The starting design was a minibinder of 82 residues, lying against the bleomycin resistance protein with its first and third helices, helped by nearby loops and a touch of the fourth helix. All the structures and binding effects here are computed predictions, not measurements, and they may be mistaken.

The target sequence: MFKMNALVPELIVSDLGQSLRFYCDVLGFKVEYDRAEDKFAFLSFGNSQIMLEQDWHTDSPWRVGPLEPPFGRGMNLSIECPDALALAGALERAGYTLRQAVEERWYRSNDQHRGQRNFLVLDPDGYLLRFAEDLGWR

The starting binder: SRVERLKEMLERQASNFDDPELRAEIRAFLAEVESEEVLEALRAQIRQAWRERLGVDGGPVSREEAAARLRERVRALRAAAR

Modelled complex:
């Protein structure tokens, strides 16, 4: 049951096939729909959504300047997942190197602590992804 | 409340399977349960289904099959909690 979020990042990618292998085959994102003629795909991962479009026009209004890897400098996407260790393992088994290994932290909030496990990985174009598992409260 | 926050987290994690029947089963479960112990048991089932989908201890199963397995486990847990 597909509903578009109010905010959906769109990433210009160098090679849509490569990106789809990374996001869908390794990470388990779902293609909600695509337009092959536009080299475009709309992806979801739980409640998170992103759009991918291959960069094949240098004069497109979507391209605000020259693109050279790593793309997306200065931003990151934080994406919730149910098991950060399992996902990190899947990436490593597929031959991807994490930018930051899984770390677990507990933060105080009033009289309770909320826990999180997260790791960082770059997608094929260098977009920074933070996968975060909510460990709940203690 | 802690229970409400845990319920929200569990519903979000279950949504990763993109399965309307699972979502309905989870919502029904969460409406009936207030015990943190039972909610943590649900969480363990969600993590197990996620691990099966990723192929942690064997060949991966499809999202649809993992969701179906999770639905059955949730029904069993729900019945035991009544």
């Amino acid at each position: 049951m597909f509903k578009m979020n109010a905010l959906v990042p769109e990433l210009i990618v160098s090679d849509l096939g490569q990106s789809l292998r990374f996001y869908c085959d390794v990470l388990g994102f779902k293609v909600e729909y695509d337009r092959a003629e536009d080299k475009f795909a709309f992806l979801s991962f739980g409640n998170s959504q992103i759009m991918l479009e291959q960069d094949w026009h240098t004069d497109s209004p979507w391209r605000v300047g020259p693109l050279e890897p790593p793309f997306g400098r200065g931003m990151n996407l934080s994406i919730e997942c149910p098991d950060a260790l399992a996902l990190a393992g899947a990436l490593e088994r597929a031959g991807y190197t994490l930018r930051q290994a899984v770390e677990e932290r507990w933060y105080r909030s009033n009289d309770q602590h909320r826990g999180q496990r997260n790791f960082l990985v770059l997608d094929p174009d260098g977009y920074l992804l933070r996968f975060a598992e909510d460990l709940g409260w203690r | 409340s802690r229970v409400e926050r845990l319920k929200e987290m569990l519903e979000r994690q279950a949504s990763n399977f993109d399965d309307p029947e699972l979502r309905a089963e989870i919502r029904a479960f969460l409406a009936e349960v207030e015990s943190e112990e039972v909610l943590e048991a649900l969480r363990a089932q969600i993590r197990q289904a996620w691990r099966e989908r990723l192929g942690v201890d064997g060949g991966p199963v499809s999202r649809e099959e993992a969701a179906a397995r999770l639905r059955e486990r949730v029904r069993a847990l729900r019945a035991a909690a009544r």

Helix 1 ran from the target's W137, past its acidic D134 and E80, to G46 and P82. Helix 3 brought arginines to the target's D83, E133 and nearby backbone, and nonpolar side chains to F45, P82, A86 and L87. A script chose the substitutions, making each on the best design so far, the current lead. Substitution names always refer to the binder.

Trial 1 was R43I, and predicted affinity stood below that of the current lead, the starting design. On helix 3, the arginine had hydrogen-bonded to the backbone of the target's D134 and L135 and rested against L135. Isoleucine has no side-chain donor for those bonds, a plausible reason for the loss, though the variant could not be placed reliably.

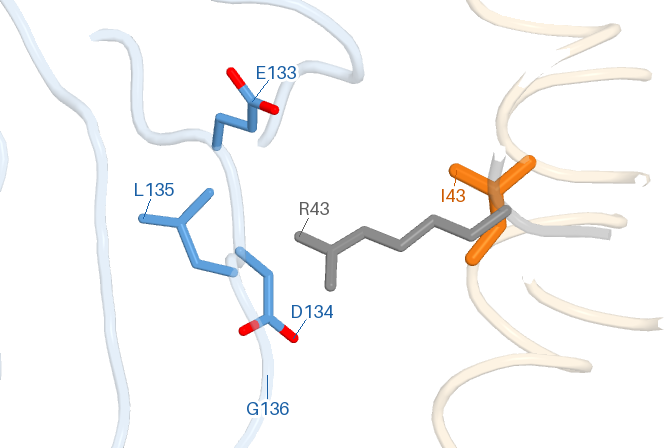
R43I beside target residues E133 to G136, with the old side chain gray, the new one orange and the target's residues blue. Each close-up shows one of several predicted models, with close polar atoms joined by dashes; the text follows the consensus of the predictions, so the two can differ.

Trial 2, S15Q, came out equivalent to the current lead in predicted binding. The serine on helix 1 had only grazed the target's G46 and N47, while the longer glutamine settled against G46. That modest contact apparently added little, and serine stayed.

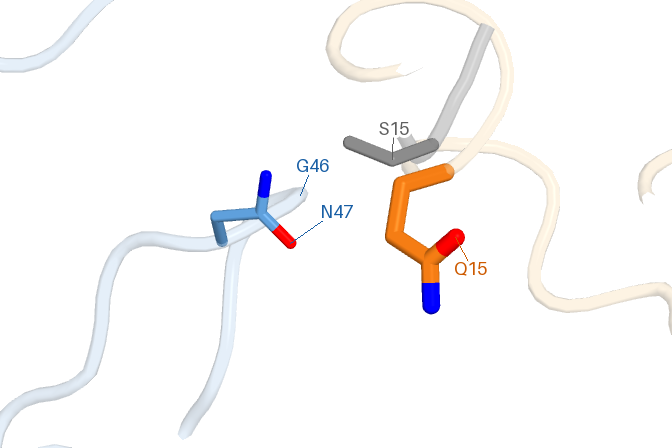
S15Q with the target's G46 and N47.

In trial 3, the predicted effect of L54Y on binding was negative. This helix 3 leucine had nestled against the target's A86 and L87, its backbone hydrogen-bonded to R93. The variant's placement was uncertain, but a long, rigid ring with a hydroxyl may fit poorly on that small nonpolar patch.

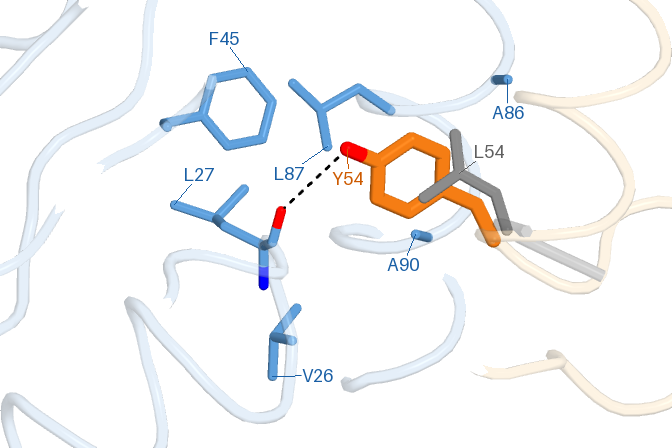
L54Y among the target's F45, A86, L87 and A90.

In trial 4, the W50S variant bound less favorably than the current lead in the modelled complex. The tryptophan on helix 3 had covered the target's F45, P82 and D83. Serine is small and polar and would presumably leave that surface bare, although no dependable arrangement emerged to show it.

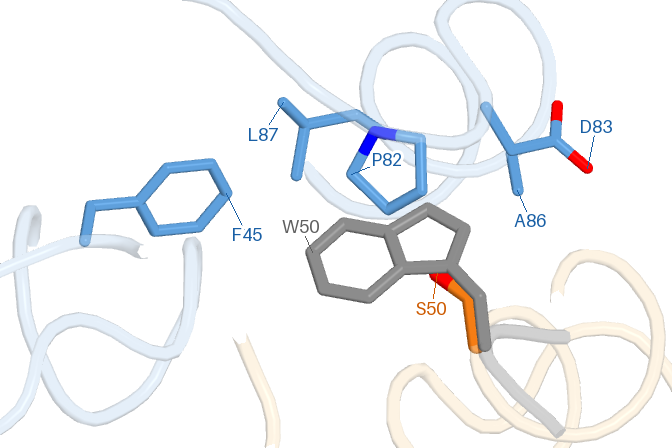
W50S facing the target's F45, P82, D83 and L87.

Trial 5 made R53T, and computed affinity fell short of the current lead's. The arginine, also on helix 3, had hydrogen-bonded to the backbone of the target's G28. Threonine is short and branches next to the backbone, which suits helices poorly. With its binding geometry unresolved, we could not separate lost reach from a disturbed helix.

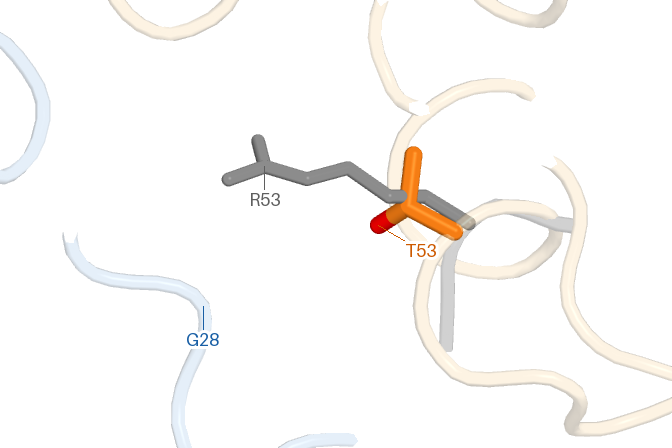
R53T near the target's G28.

Trial 6 set M9R against the current lead, and the prediction was worse. The methionine on helix 1 had leaned on the target's D134. An arginine beside an aspartate sounds attractive, but the binder's R12 already paired with that residue, and another positive charge may have crowded it. That was only a guess, since the model found no convincing placement.

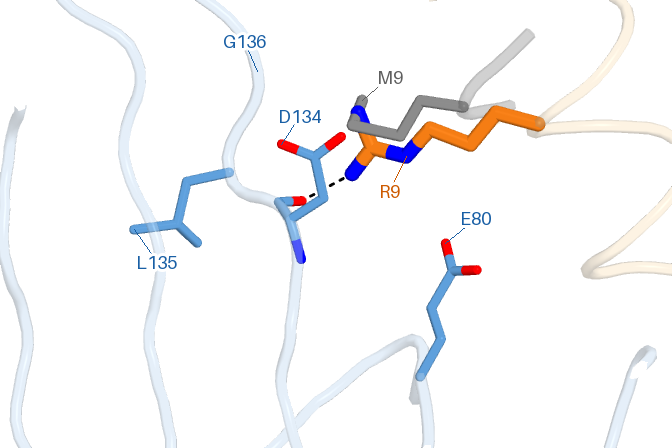
M9R with the target's E80, D134 and L135.

In trial 7, W50L had a negative effect on predicted binding. Leucine kept the position nonpolar, but gave up the flat ring that had lain on the target's F45, P82 and D83. Its own contacts could not be established. Taken with serine, it suggested that the site needs an aromatic face as well as hydrophobicity.

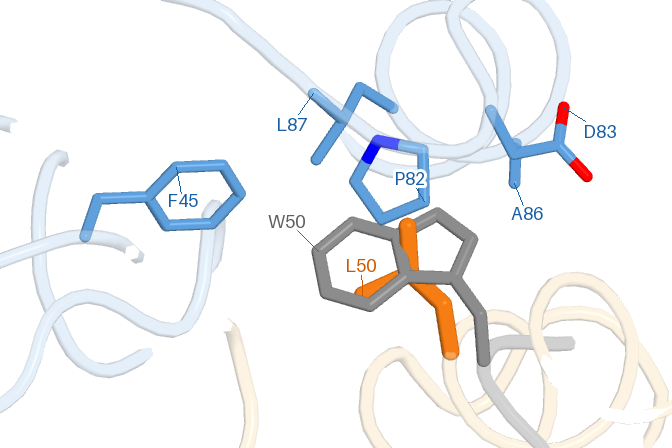
W50L beside the target's F45, P82, D83 and L87.

The R43H variant of trial 8 was modelled to bind less favorably than the current lead. Histidine can donate hydrogen bonds, but it is shorter than arginine and usually uncharged. It probably could not serve the backbone of the target's D134 and L135 in the same way, though its position remained in doubt.

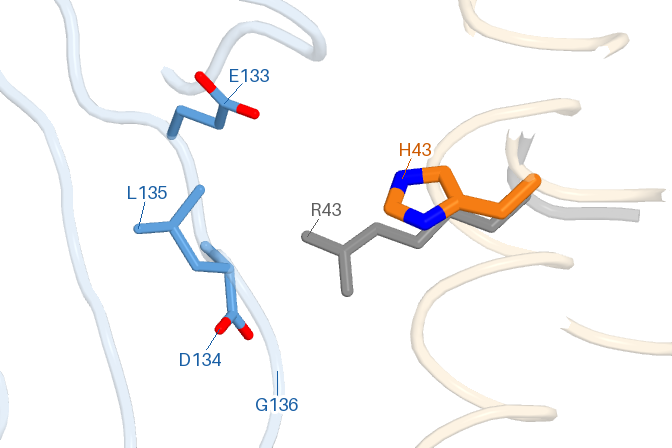
R43H alongside target residues E133 to G136.

After N16F, in trial 9, predicted affinity stood level with that of the current lead. The asparagine on helix 1 had touched the target's G46 and P82. Phenylalanine kept those contacts and spread onto F45, E80 and C81. The contacts did not explain why a broader footprint brought no gain, and the substitution was not kept.

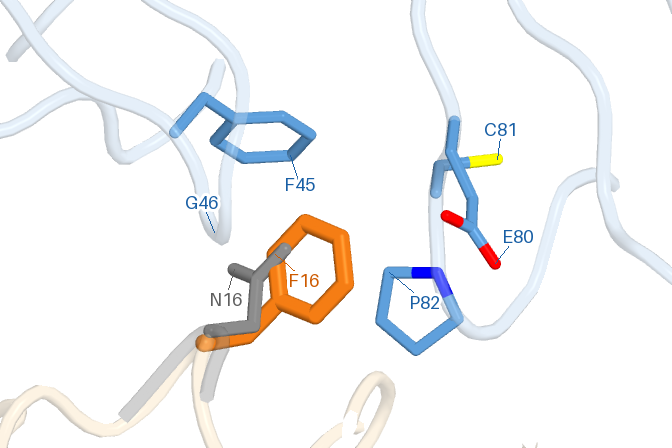
N16F among the target's F45, G46, E80, C81 and P82.

Trial 10, R63K, was computed to be a match for the current lead. On helix 4, the arginine had hydrogen-bonded to the backbone of the target's G28 and lain against K30, despite their like charges. Lysine only brushed both, and the salt bridge from the binder's D18 to the target's K30 also disappeared. Perhaps reduced repulsion offset the losses, or these contacts mattered little. Arginine remained.

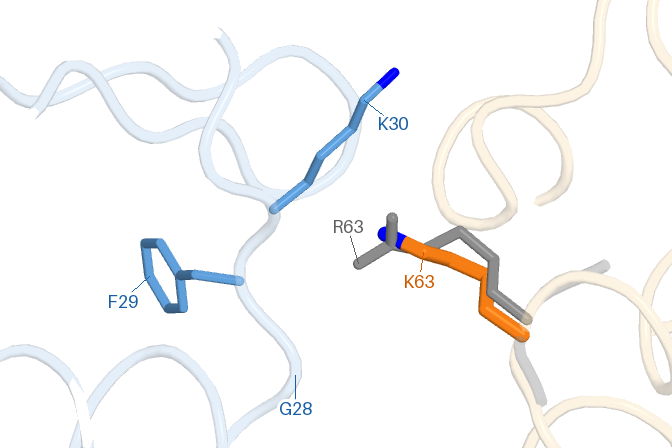
R63K with the target's G28, F29 and K30.

For trial 11, the computed effect of V56R was negative. The valine, in the loop after helix 3, had sat against the target's A86. Arginine would bring a long, charged side chain to that nonpolar spot, near the target's own R93. Bulk or repulsion could be responsible, but there was no trustworthy structure to decide between them.

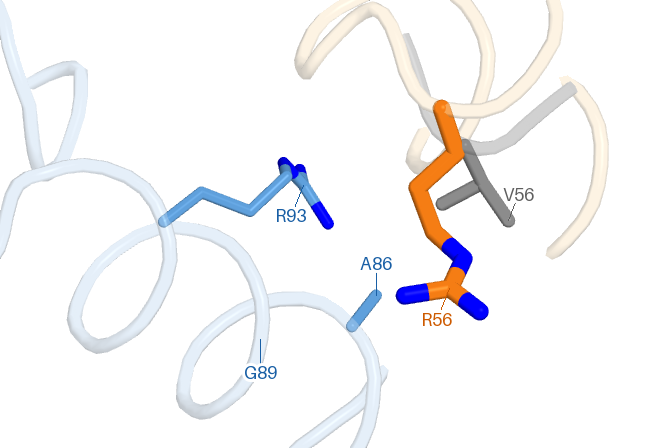
V56R near the target's A86, G89 and R93.

In trial 12, the D18L variant bound less favorably than the current lead in the model. The aspartate, in the loop after helix 1, had formed a salt bridge with the target's K30, while lying near the like-charged E32. Leucine would remove both attraction and repulsion, and its complex was poorly defined. Since the bridge had vanished in trial 10 at no evident cost, the aspartate may also have been shaping the binder's loop.

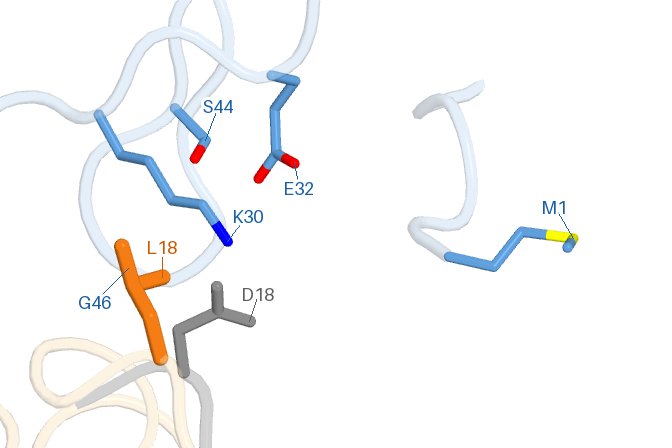
D18L with the target's K30, E32, S44 and G46.

Trial 13 brought R43Y, with expected affinity below that of the current lead. Tyrosine offers reach and a hydroxyl, yet it yielded no credible replacement for arginine's bonds to the backbone of the target's D134 and L135. Isoleucine, histidine and tyrosine all lack a flexible chain with a reliably positive tip, which this acidic stretch seemed to prefer.

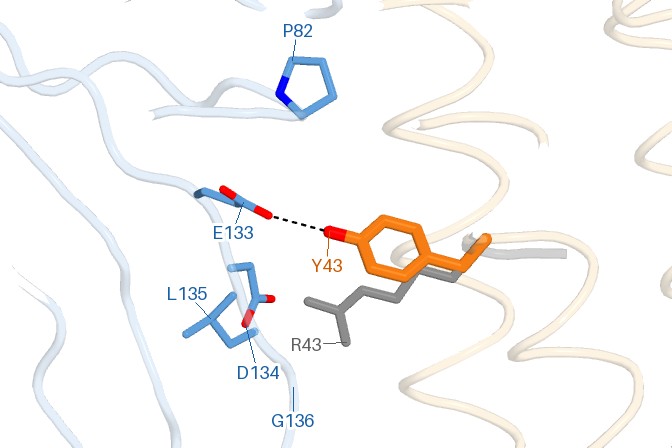
R43Y beside the target's P82 and E133 to G136.

Trial 14 compared R53K with the current lead, and predicted binding was equivalent. Lysine gave up the hydrogen bond to the target's G28 and scarcely reached that residue. The bond therefore looked dispensable, and its loss alone was unlikely to explain the threonine result. The lead was unchanged.

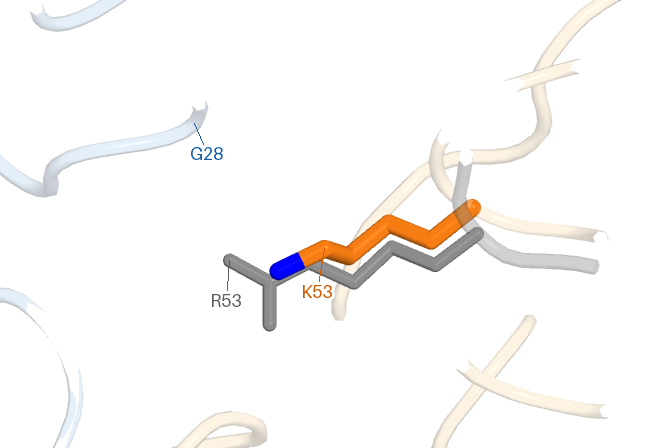
R53K near the target's G28.

In trial 15, the effect of R12Y on modelled binding was negative. From helix 1, the arginine had formed salt bridges with the target's E80 and D134, despite the nearby positive R114. Neutral tyrosine cannot make those pairings, the likeliest cause of the decline, though where the variant would sit was unclear.

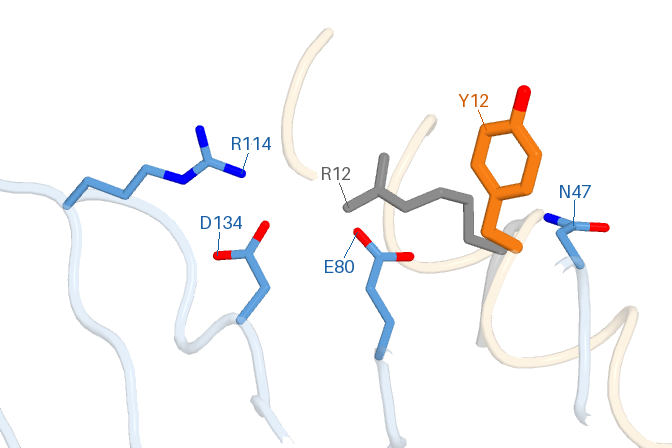
R12Y laid onto the earlier design's pose, with the target's N47, E80, R114 and D134.

In trial 16, the R53W variant was predicted to bind as favorably as the current lead. Tryptophan rested on the target's G28 in place of the hydrogen bond, and the binder's R63 lost its packing against the target's K30. Since arginine, lysine and tryptophan all served and threonine did not, size or helix compatibility seemed to matter more than charge. The starting design remained the lead.

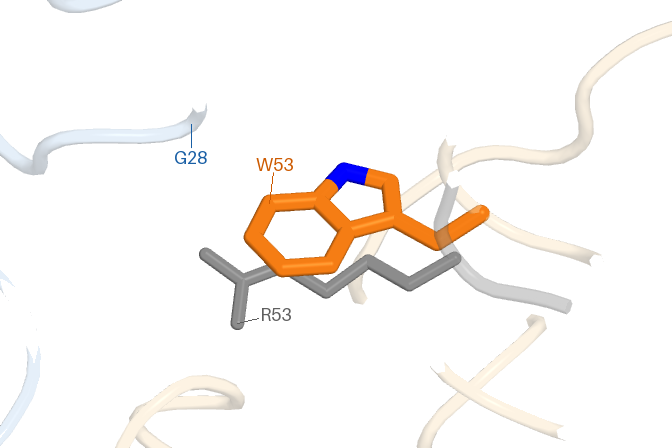
R53W with the target's G28.

With R5Y, in trial 17, predicted affinity stood above that of the current lead. The arginine, early in helix 1, had simply lain against the target's W137. Tyrosine packed against D134, G136 and W137 and hydrogen-bonded to R114 and D134, while the binder's R2 also came to rest on W137. A ring with a polar tip seemed well suited to this mix of aromatic surface and charged groups. The variant became the current lead.

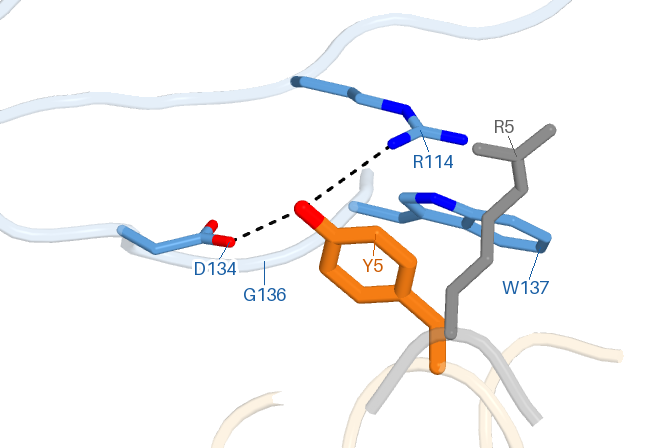
R5Y among the target's R114, D134, G136 and W137.

Trial 18 made W50F on that new lead, and predicted binding was far better. Phenylalanine retained tryptophan's contacts with the target's F45, P82 and D83 and added L87. The binder's R53 lost its hydrogen bond to the target's G28, which had already seemed expendable. Given the serine and leucine results, the site apparently wanted a ring, and the smaller, wholly nonpolar one may have seated more snugly. This substitution was carried forward too.

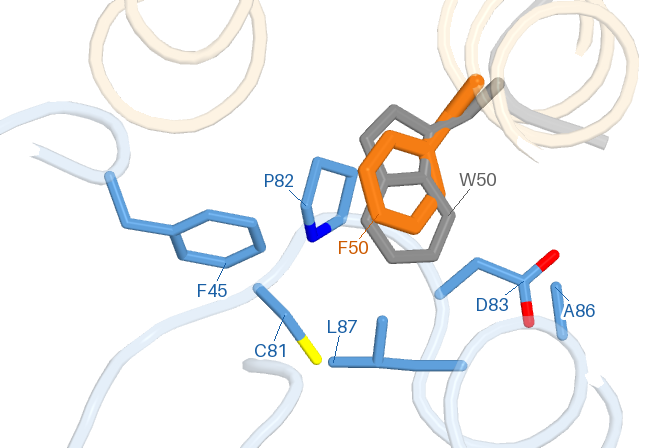
W50F among the target's F45, P82, D83 and L87.

The best design overall was R5Y+W50F. It was predicted to bind far better than the start, with a confidently modelled interface.

Its sequence: SRVEYLKEMLERQASNFDDPELRAEIRAFLAEVESEEVLEALRAQIRQAFRERLGVDGGPVSREEAAARLRERVRALRAAAR

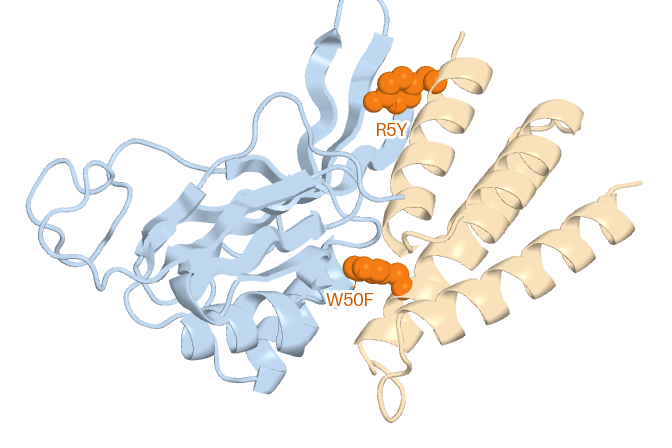
The final complex, with the target pale blue, the binder pale orange and the side chains that differ from the start as orange spheres.

So what did this target want from a binder? The predictions favored a compact aromatic ring at binder position 50, against the target's F45, P82 and L87, with leucine at 54 and valine at 56 alongside. At binder position 5, they favored tyrosine, able both to pack on the target's W137 and to hydrogen-bond with R114 and D134.

Around those rings, they favored arginines facing the target's acids. In the final model, the binder's R12 paired with E80 and D134, and its R43 now paired with E133. Its R47 bridged D83 and E133, though that position was never varied. Methionine at binder position 9 and aspartate at 18 were also worth keeping, while positions 15, 16, 53 and 63 accepted some changes without gain.

The predictions argued against a nonaromatic side chain at binder position 50, removing the charge at 12, 18 or 43, adding arginine at 9 or 56, tyrosine at 54, and threonine at 53.